Client: The target is a metal-dependent transcriptional regulator from Methanomicrobiales: MEEFDGSELPARRAEFLGIIAGMGGEGTTGAIAREAGVTPSTATKTLSVLADGGYIEQIPYRGVRLTPMGERYARFLVRRHRVLSLALSRFGLSPEEACREAKNLESHVSRELVDRICASLGHPMQSVCGPIEHDCLCCPLRS

The starting minibinder is: GDDDDDDDDDDDDFATFAGNTKKLKKNADQFAKNMRKDIAEVEDPKKRKRDRRQLRLFLGVLYDRIKRLEEEEAAAAAEEG

Here is the predicted structure of the unmutated complex.
Amino acid sequence: MEEFDGSELPARRAEFLGIIAGMGGEGTTGAIAREAGVTPSTATKTLSVLADGGYIEQIPYRGVRLTPMGERYARFLVRRHRVLSLALSRFGLSPEEACREAKNLESHVSRELVDRICASLGHPMQSVCGPIEHDCLCCPLRS
Amino acid sequence: GDDDDDDDDDDDDFATFAGNTKKLKKNADQFAKNMRKDIAEVEDPKKRKRDRRQLRLFLGVLYDRIKRLEEEEAAAAAEEG
């Protein structure tokens, strides 16, 4: 069973997975590069490293697609960001401030602390930046 | 009154700010108390110490924001008084 902690990828590579997930799970190198604000050469190199790690797979002539592991990790990262953002917004931060501070905090918090914060909020289904998808460890709605 | 339809912005009303800030602080204090209690029950001492440190970082962000709101509230009250 994969139990991610959030330290498996550096922030830049994790960002690429989030971008691909936002495109519906697959995308061309050019579209990903444009969204990430990097050159196509830089995007190609980053995507190659992600493919070597098993997070994405190459699609001949069309670009890349998230593997099941890549999808799970992208959802894990989105979840922790949204839990932290919601918690901060509940205590007076604007949505933009909450998102910014959550980004700063997420490399400094364990999975267990995020789960406790989520429980303290009542296992919310919505954050300031989108829905919160729970996993089997925090909320056993699905395994 | 309560019929100002542009007053939906909540960044400049002293009375609303004052009520919001006291409620936010009370909620943050209760949250901190509950979290500290839960973490104290963690049996692994290294994990307990890590979680306490990380909670302190998170609470620092919350209380820093609340403190700024309280200062804005106090400045607004002094100007009106």

Consultant: Every judgment of binding here is computed from predicted structures, so neither structures nor outcomes are measured.

Client: What happens with the binder mutations N27W, V61M and R65K?

Consultant: That variant ranks far worse. Originally, N27 grazes target F91, V61 rests against target L88, E101 and L105, and R65 forms a salt bridge with target E97. The variant has no reliable pose, so the contacts cannot identify a culprit.

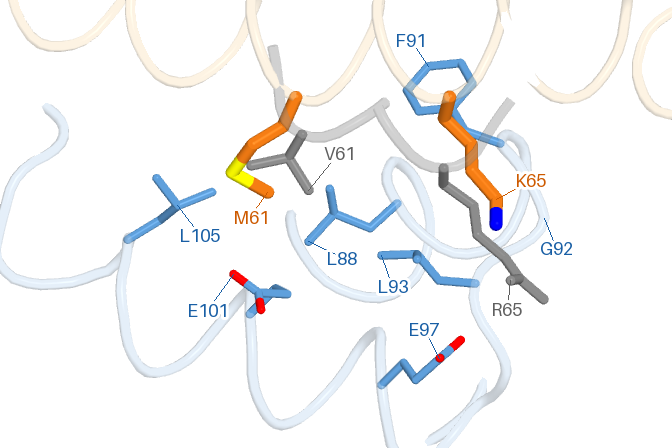
Binder R65K and V61M near target L88, E97 and L105, with old side chains gray, new ones orange and target residues blue. Dashes in these pictures mark polar contacts in a single prediction; a bond that most other predictions lack is treated as absent in the text.

Client: What about L24F with F58L?

Consultant: Predicted affinity falls sharply. In the starting design, L24 lies against target F91, and F58 sits among the target's nonpolar L84, A87, L88, L105 and I117. Both replacements are still hydrophobic, which suggests a problem of shape, but no dependable complex emerges to show where.

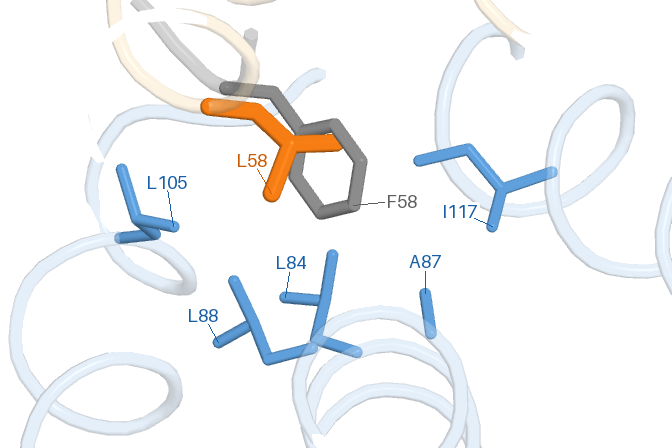
Binder F58L among target L84, A87, L88, L105 and I117.

Client: And F31H, L55V and R65F?

Consultant: They are predicted to be very damaging. Beforehand, F31 contacts target F91 and S120, L55 skims target L113, and R65 pairs with target E97. Histidine is more polar than phenylalanine, and F65 cannot form a salt bridge. Either could matter, but the variant's placement is uncertain.

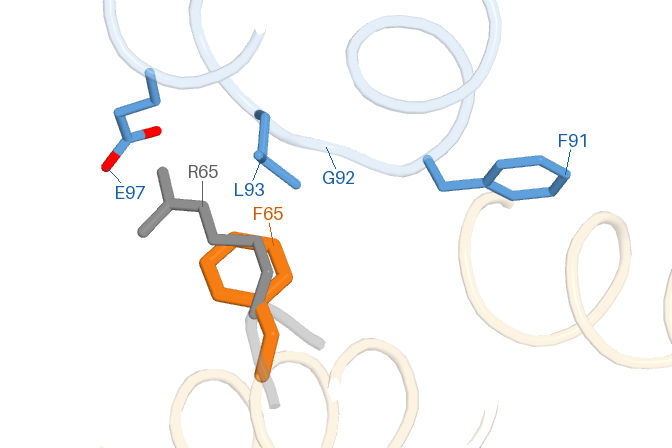
Binder R65F, overlaid on the earlier pose, near target F91, G92, L93 and E97.

Client: How does A28V with R65K fare?

Consultant: It ranks higher and becomes the best design so far. On the binder's first helix, V28 keeps alanine's contact with target F91 and offers more nonpolar surface. On the second, K65 loses arginine's hydrogen bond to the backbone of target G92, but still touches G92 and L93 and pairs with E97. Either mutation could supply the gain.

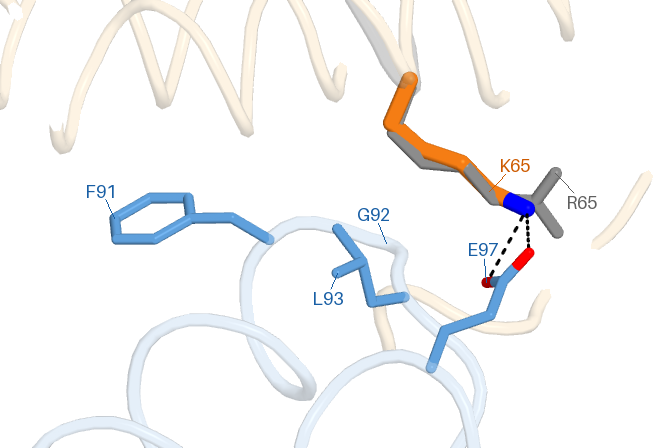
Binder R65K beside target F91, G92, L93 and E97.

Client: From there, what do F14Y and L24F do?

Consultant: They are predicted to diminish binding greatly. Binder position 14 has no consistent target contact with either residue, while F24 meets target F91 and G92 just as leucine does. The contacts don't explain the drop, though a second poor result involving L24F suggests that a ring fits badly there.

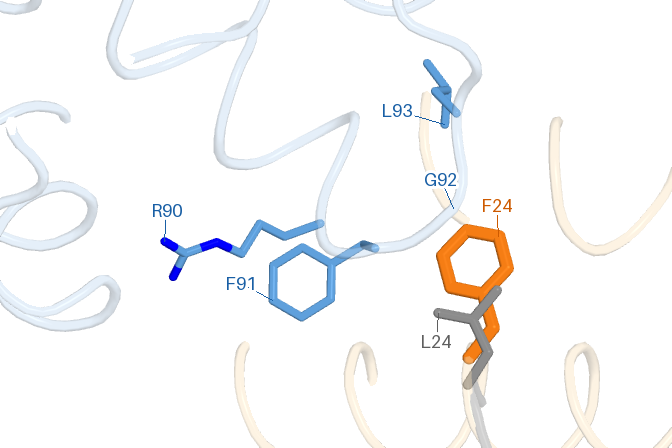
Binder L24F beside target R90, F91, G92 and L93.

Client: Suppose Q54Y is combined with F58L?

Consultant: The variant ranks much lower. Binder Q54 normally hydrogen-bonds to target S110 and the backbones of H108 and S110, while binder F58 occupies the nonpolar patch around target L88. A bulky tyrosine may be unable to reproduce those bonds, but without a trustworthy pose the two effects remain entangled.

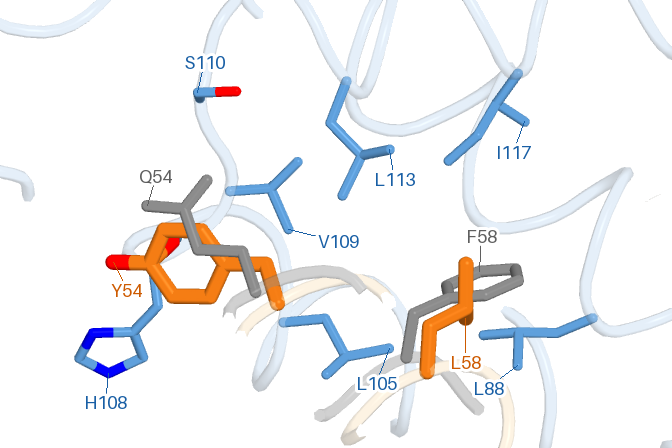
Binder Q54Y and F58L near target L88, L105, H108 and S110.

Client: What comes of N27R and D51L?

Consultant: Predicted affinity rises, and both mutations are carried forward. Binder D51 hydrogen-bonds to target S110 but sits near the similarly negative E112. Leucine instead nestles against target E112 and L113, plausibly relieving repulsion. R27 only brushes target R90 and F91. Elsewhere, binder D38 gains a salt bridge with target R116 and binder M35 reaches target I117, while Q54 loses target H108 and L55 loses target L113. Neither mutation can take sole credit.

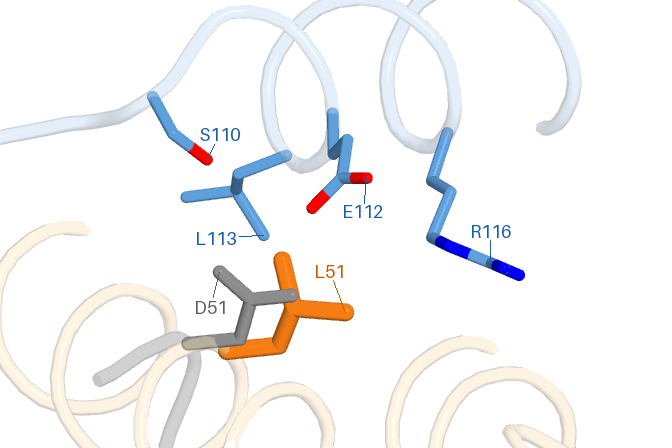
Binder D51L near target S110, E112, L113 and R116.

Client: How about V28I and F58M?

Consultant: They are predicted to be tolerated, with no clear gain, so neither is kept. I28 touches target F91 as valine does. M58 loses target L84 but retains A87, L88, L105 and I117, suggesting that this patch does not require an aromatic ring.

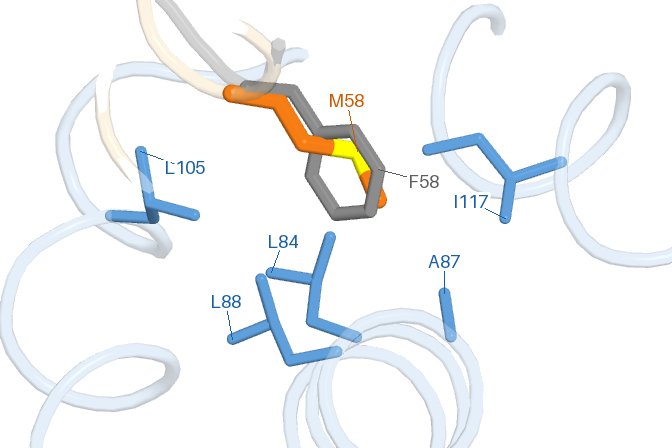
Binder F58M among target L84, A87, L88, L105 and I117.

Client: What follows from L24G with L62F?

Consultant: This pair ranks lower. Glycine gives up L24's contacts with target F91 and G92. F62 keeps leucine's contacts with target L88 and F91 and adds L93, while target G92 gains binder F17 and loses binder K65. The missing side chain may outweigh the additions, or the new ring may fit awkwardly.

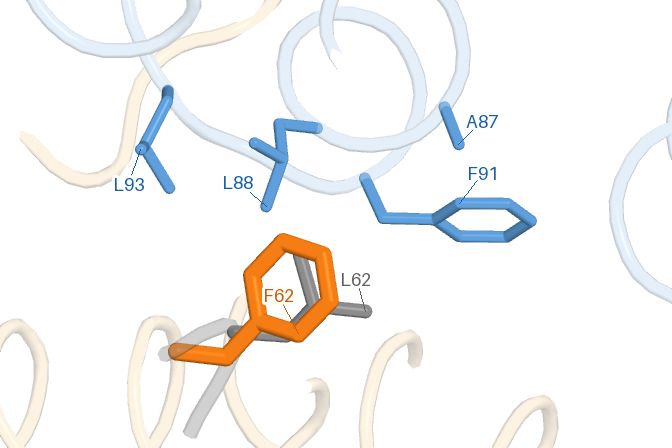
Binder L62F near target A87, L88, F91 and L93.

Client: And K47I with L57K?

Consultant: Predicted affinity is about level, and the best design so far stands. I47 forfeits lysine's salt bridge with target E112 and scarcely reaches that residue. K57 leans on target H108, which leucine only grazes. A loss and a gain may cancel, or both may be minor.

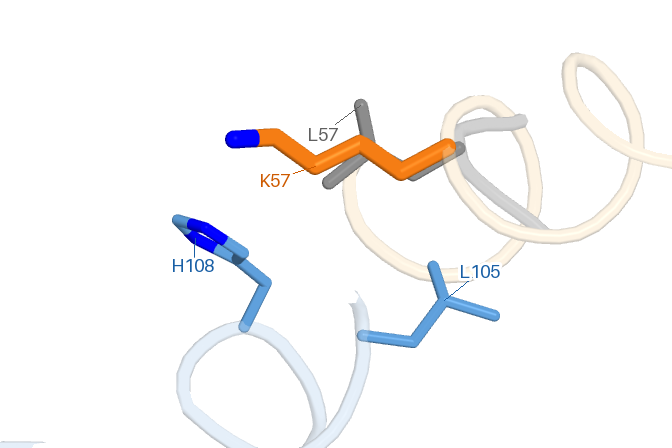
Binder L57K beside target L105 and H108.

Client: What do K47R, F58N and L62V do together?

Consultant: They are predicted to be severely damaging. The original K47 pairs with target E112, and F58 and L62 both meet target L88. Arginine preserves the charge, but asparagine brings a polar amide to a hydrophobic patch and valine has less reach. Those are only plausible causes, since the variant finds no convincing placement.

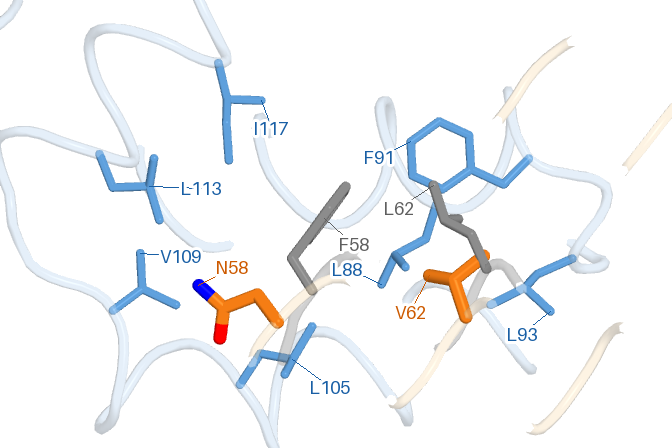
Binder F58N and L62V near target L88, F91, L105 and I117.

Client: Where does F31T with K65R rank?

Consultant: It ranks worse. T31 still touches target F91, though with a smaller side chain than phenylalanine. R65 keeps target L93 and the E97 salt bridge, but neither it nor binder L24 now rests on target G92. This fits a preference for lysine at 65, a ring at 31, or both.

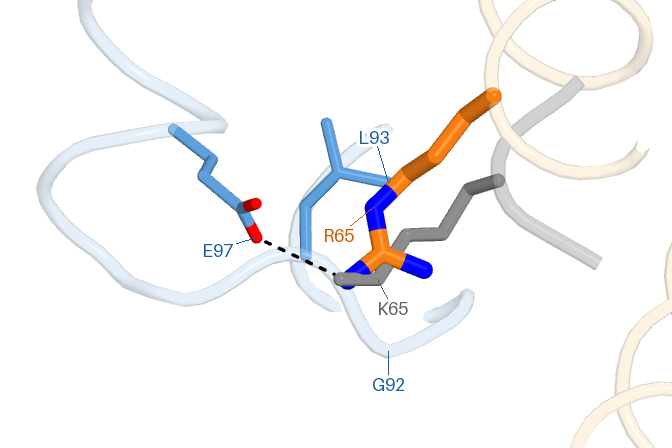
Binder K65R beside target G92, L93 and E97.

Client: What about F31Y and R68E?

Consultant: The ranking hardly moves, and neither is adopted. Y31 preserves the contact with target F91 and adds a hydrogen bond to S120. However, E68 puts a negative charge near target E97, which arginine only skims, and binder F58 loses target L105. These effects may offset each other.

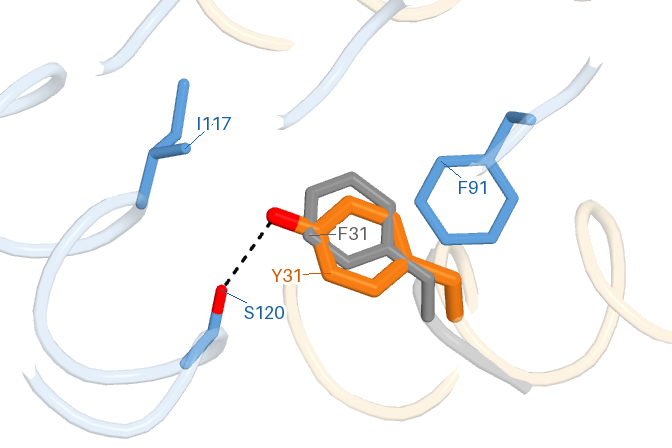
Binder F31Y near target F91, I117 and S120.

Client: How do K47Y and Q54K fare?

Consultant: They are predicted to diminish binding. Y47 replaces the salt bridge to target E112 with a hydrogen bond. K54 trades glutamine's hydrogen bonds to target S110 for one to the H108 backbone, and both it and binder L55 gain contact with target L113. Since the salt bridge seems dispensable in the K47I variant, losing the S110 bonds is the likelier cost.

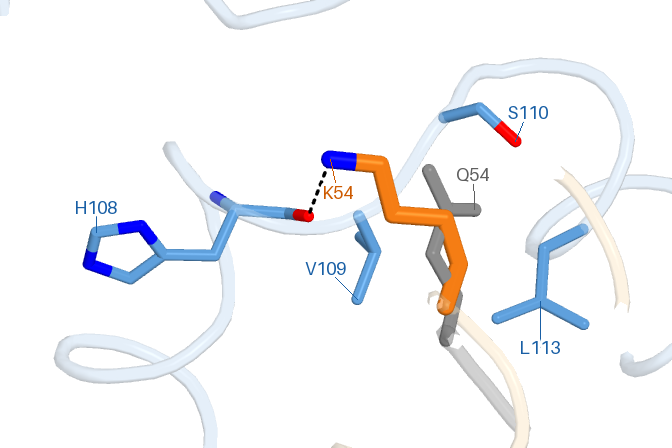
Binder Q54K near target H108, V109, S110 and L113.

Client: And Q54E with L57S?

Consultant: That variant is predicted to be tolerated, ranking about level, and is not kept. Glutamate resembles glutamine in shape and retains the contact with target V109 and the hydrogen bonds to S110. S57 brushes target L105, whereas leucine also brushes H108, so little seems to depend on that side chain.

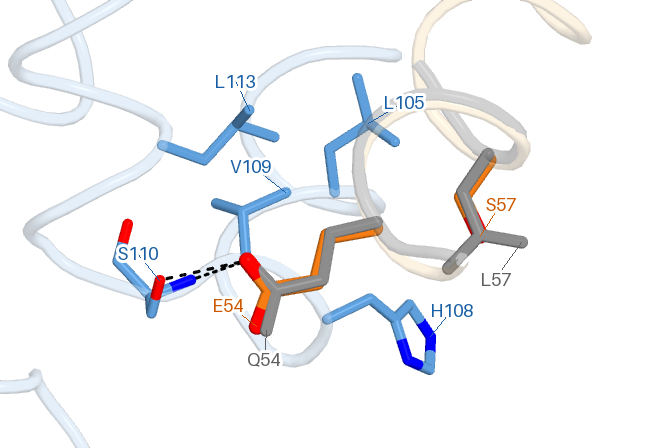
Binder Q54E and L57S near target L105, H108, V109 and S110.

Client: What is the effect of I39M and R68E?

Consultant: Predicted affinity stays much the same, as does the choice of best design so far. M39 settles against target R116, where isoleucine only skirts L113 and R116. E68 again approaches the like charge of target E97, so any benefit may be small or cancelled.

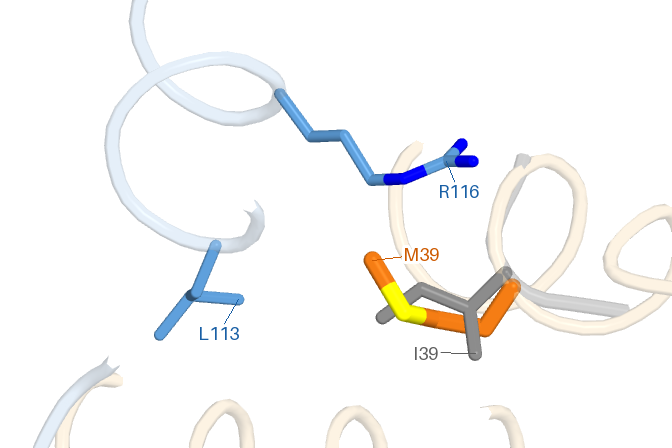
Binder I39M beside target L113 and R116.

Client: What happens with R27D and L62K?

Consultant: Predicted affinity falls steeply. D27 lies against target F91, closer than arginine, and K62 keeps leucine's neighbours, target L88 and F91. Contact persists, so the likely trouble is chemical: both mutations press charges onto a nonpolar surface, where shedding water is costly.

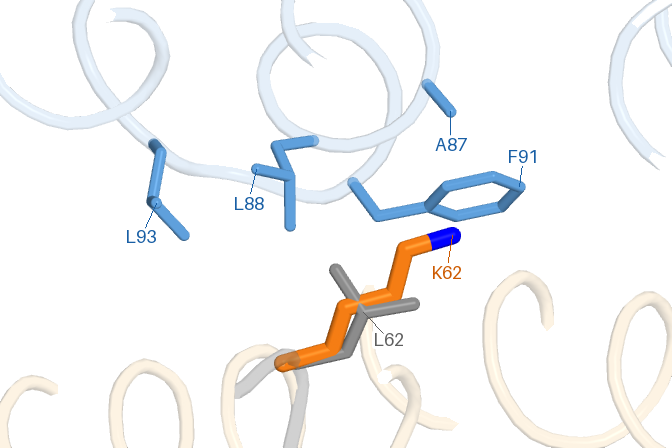
Binder L62K near target A87, L88, F91 and L93.

Client: How about M35Q, F58L and L62I?

Consultant: Together they are predicted to boost binding, and all are kept. Q35 exchanges methionine's contacts with target R116 and I117 for a hydrogen bond to S120. L58 holds target L88, L105 and I117 but loses L84 and A87, and I62 retains target L88 and F91. The new bond may help, though no variant isolates it. F58L also appears in two much poorer variants, so its companions or the surrounding sequence apparently matter.

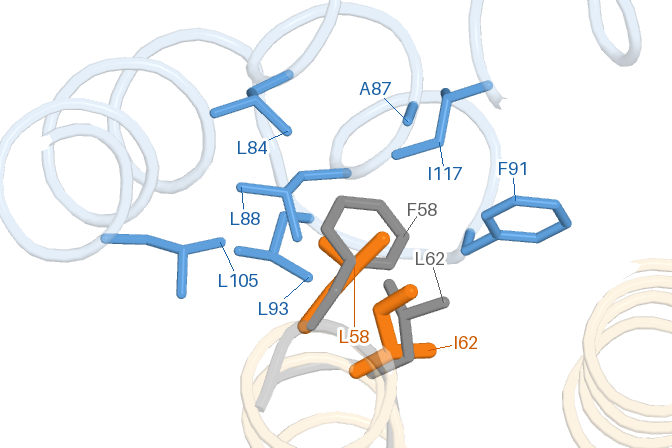
Binder F58L and L62I among target L88, F91, L105 and I117.

Client: And V28D with L51Y?

Consultant: The combination ranks far lower. Before the change, V28 touches target F91, and L51 lies against target E112 and L113. Aspartate is a poor partner for an aromatic face, and tyrosine may be too large, but there is no credible pose to confirm either idea.

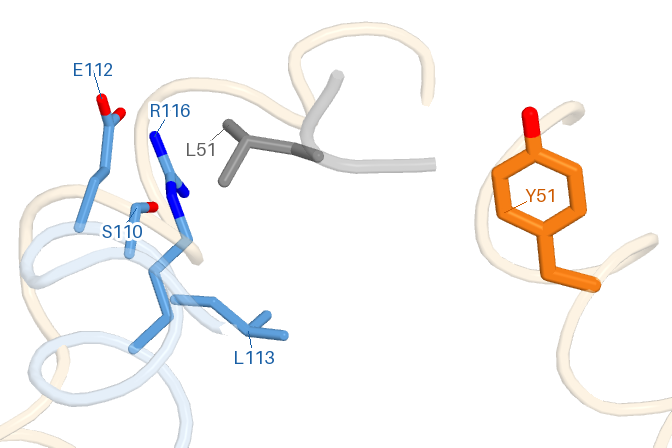
Binder L51Y, overlaid on the earlier pose, near target S110, E112, L113 and R116.

Client: Which design is best overall?

Consultant: The one carrying N27R, A28V, M35Q, D51L, F58L, L62I and R65K. It ranks far better than the start, and its interface is confidently predicted. Its sequence is: GDDDDDDDDDDDDFATFAGNTKKLKKRVDQFAKNQRKDIAEVEDPKKRKRLRRQLRLLLGVIYDKIKRLEEEEAAAAAEEG

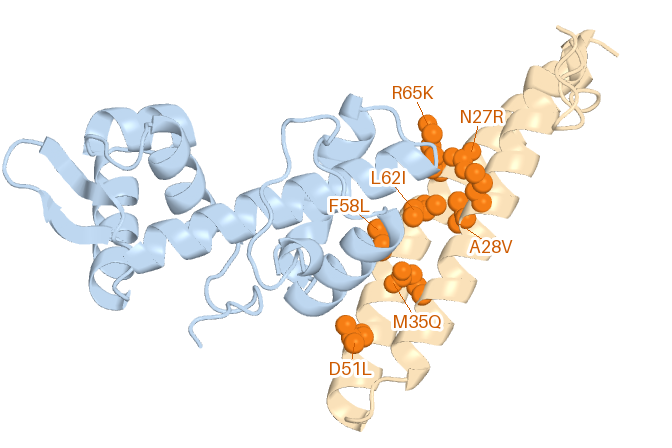
The final complex, with the target pale blue, the binder pale orange and side chains that differ from the start as orange spheres.

Client: What does this target want from a binder?

Consultant: The predictions favor a hydrophobic centre supplied by both binder helices. L24, V28 and F31 gather around target F91, while L58, V61 and I62 cover target L88 and its neighbours. Leucine appears to suit binder position 24, valine or isoleucine 28, and phenylalanine or tyrosine 31. Position 58 accepts phenylalanine, methionine or, in suitable company, leucine, and 62 does best with leucine or isoleucine.

Around that centre, they favor glutamine or glutamate at binder position 54 to hydrogen-bond with target S110, glutamine at 35 for target S120, lysine at 65 for target E97, and leucine at 51 beside target E112 and L113. In the final design, binder R27 also hydrogen-bonds to the backbone of target R90. Binder positions 39, 47, 57 and 68 seem more forgiving.

The predictions disfavor variants with charge at binder positions 28 or 62, asparagine at 58, glycine or phenylalanine at 24, tyrosine at 51, or lysine or tyrosine at 54. Because every variant combines mutations, these preferences for single positions remain inferences.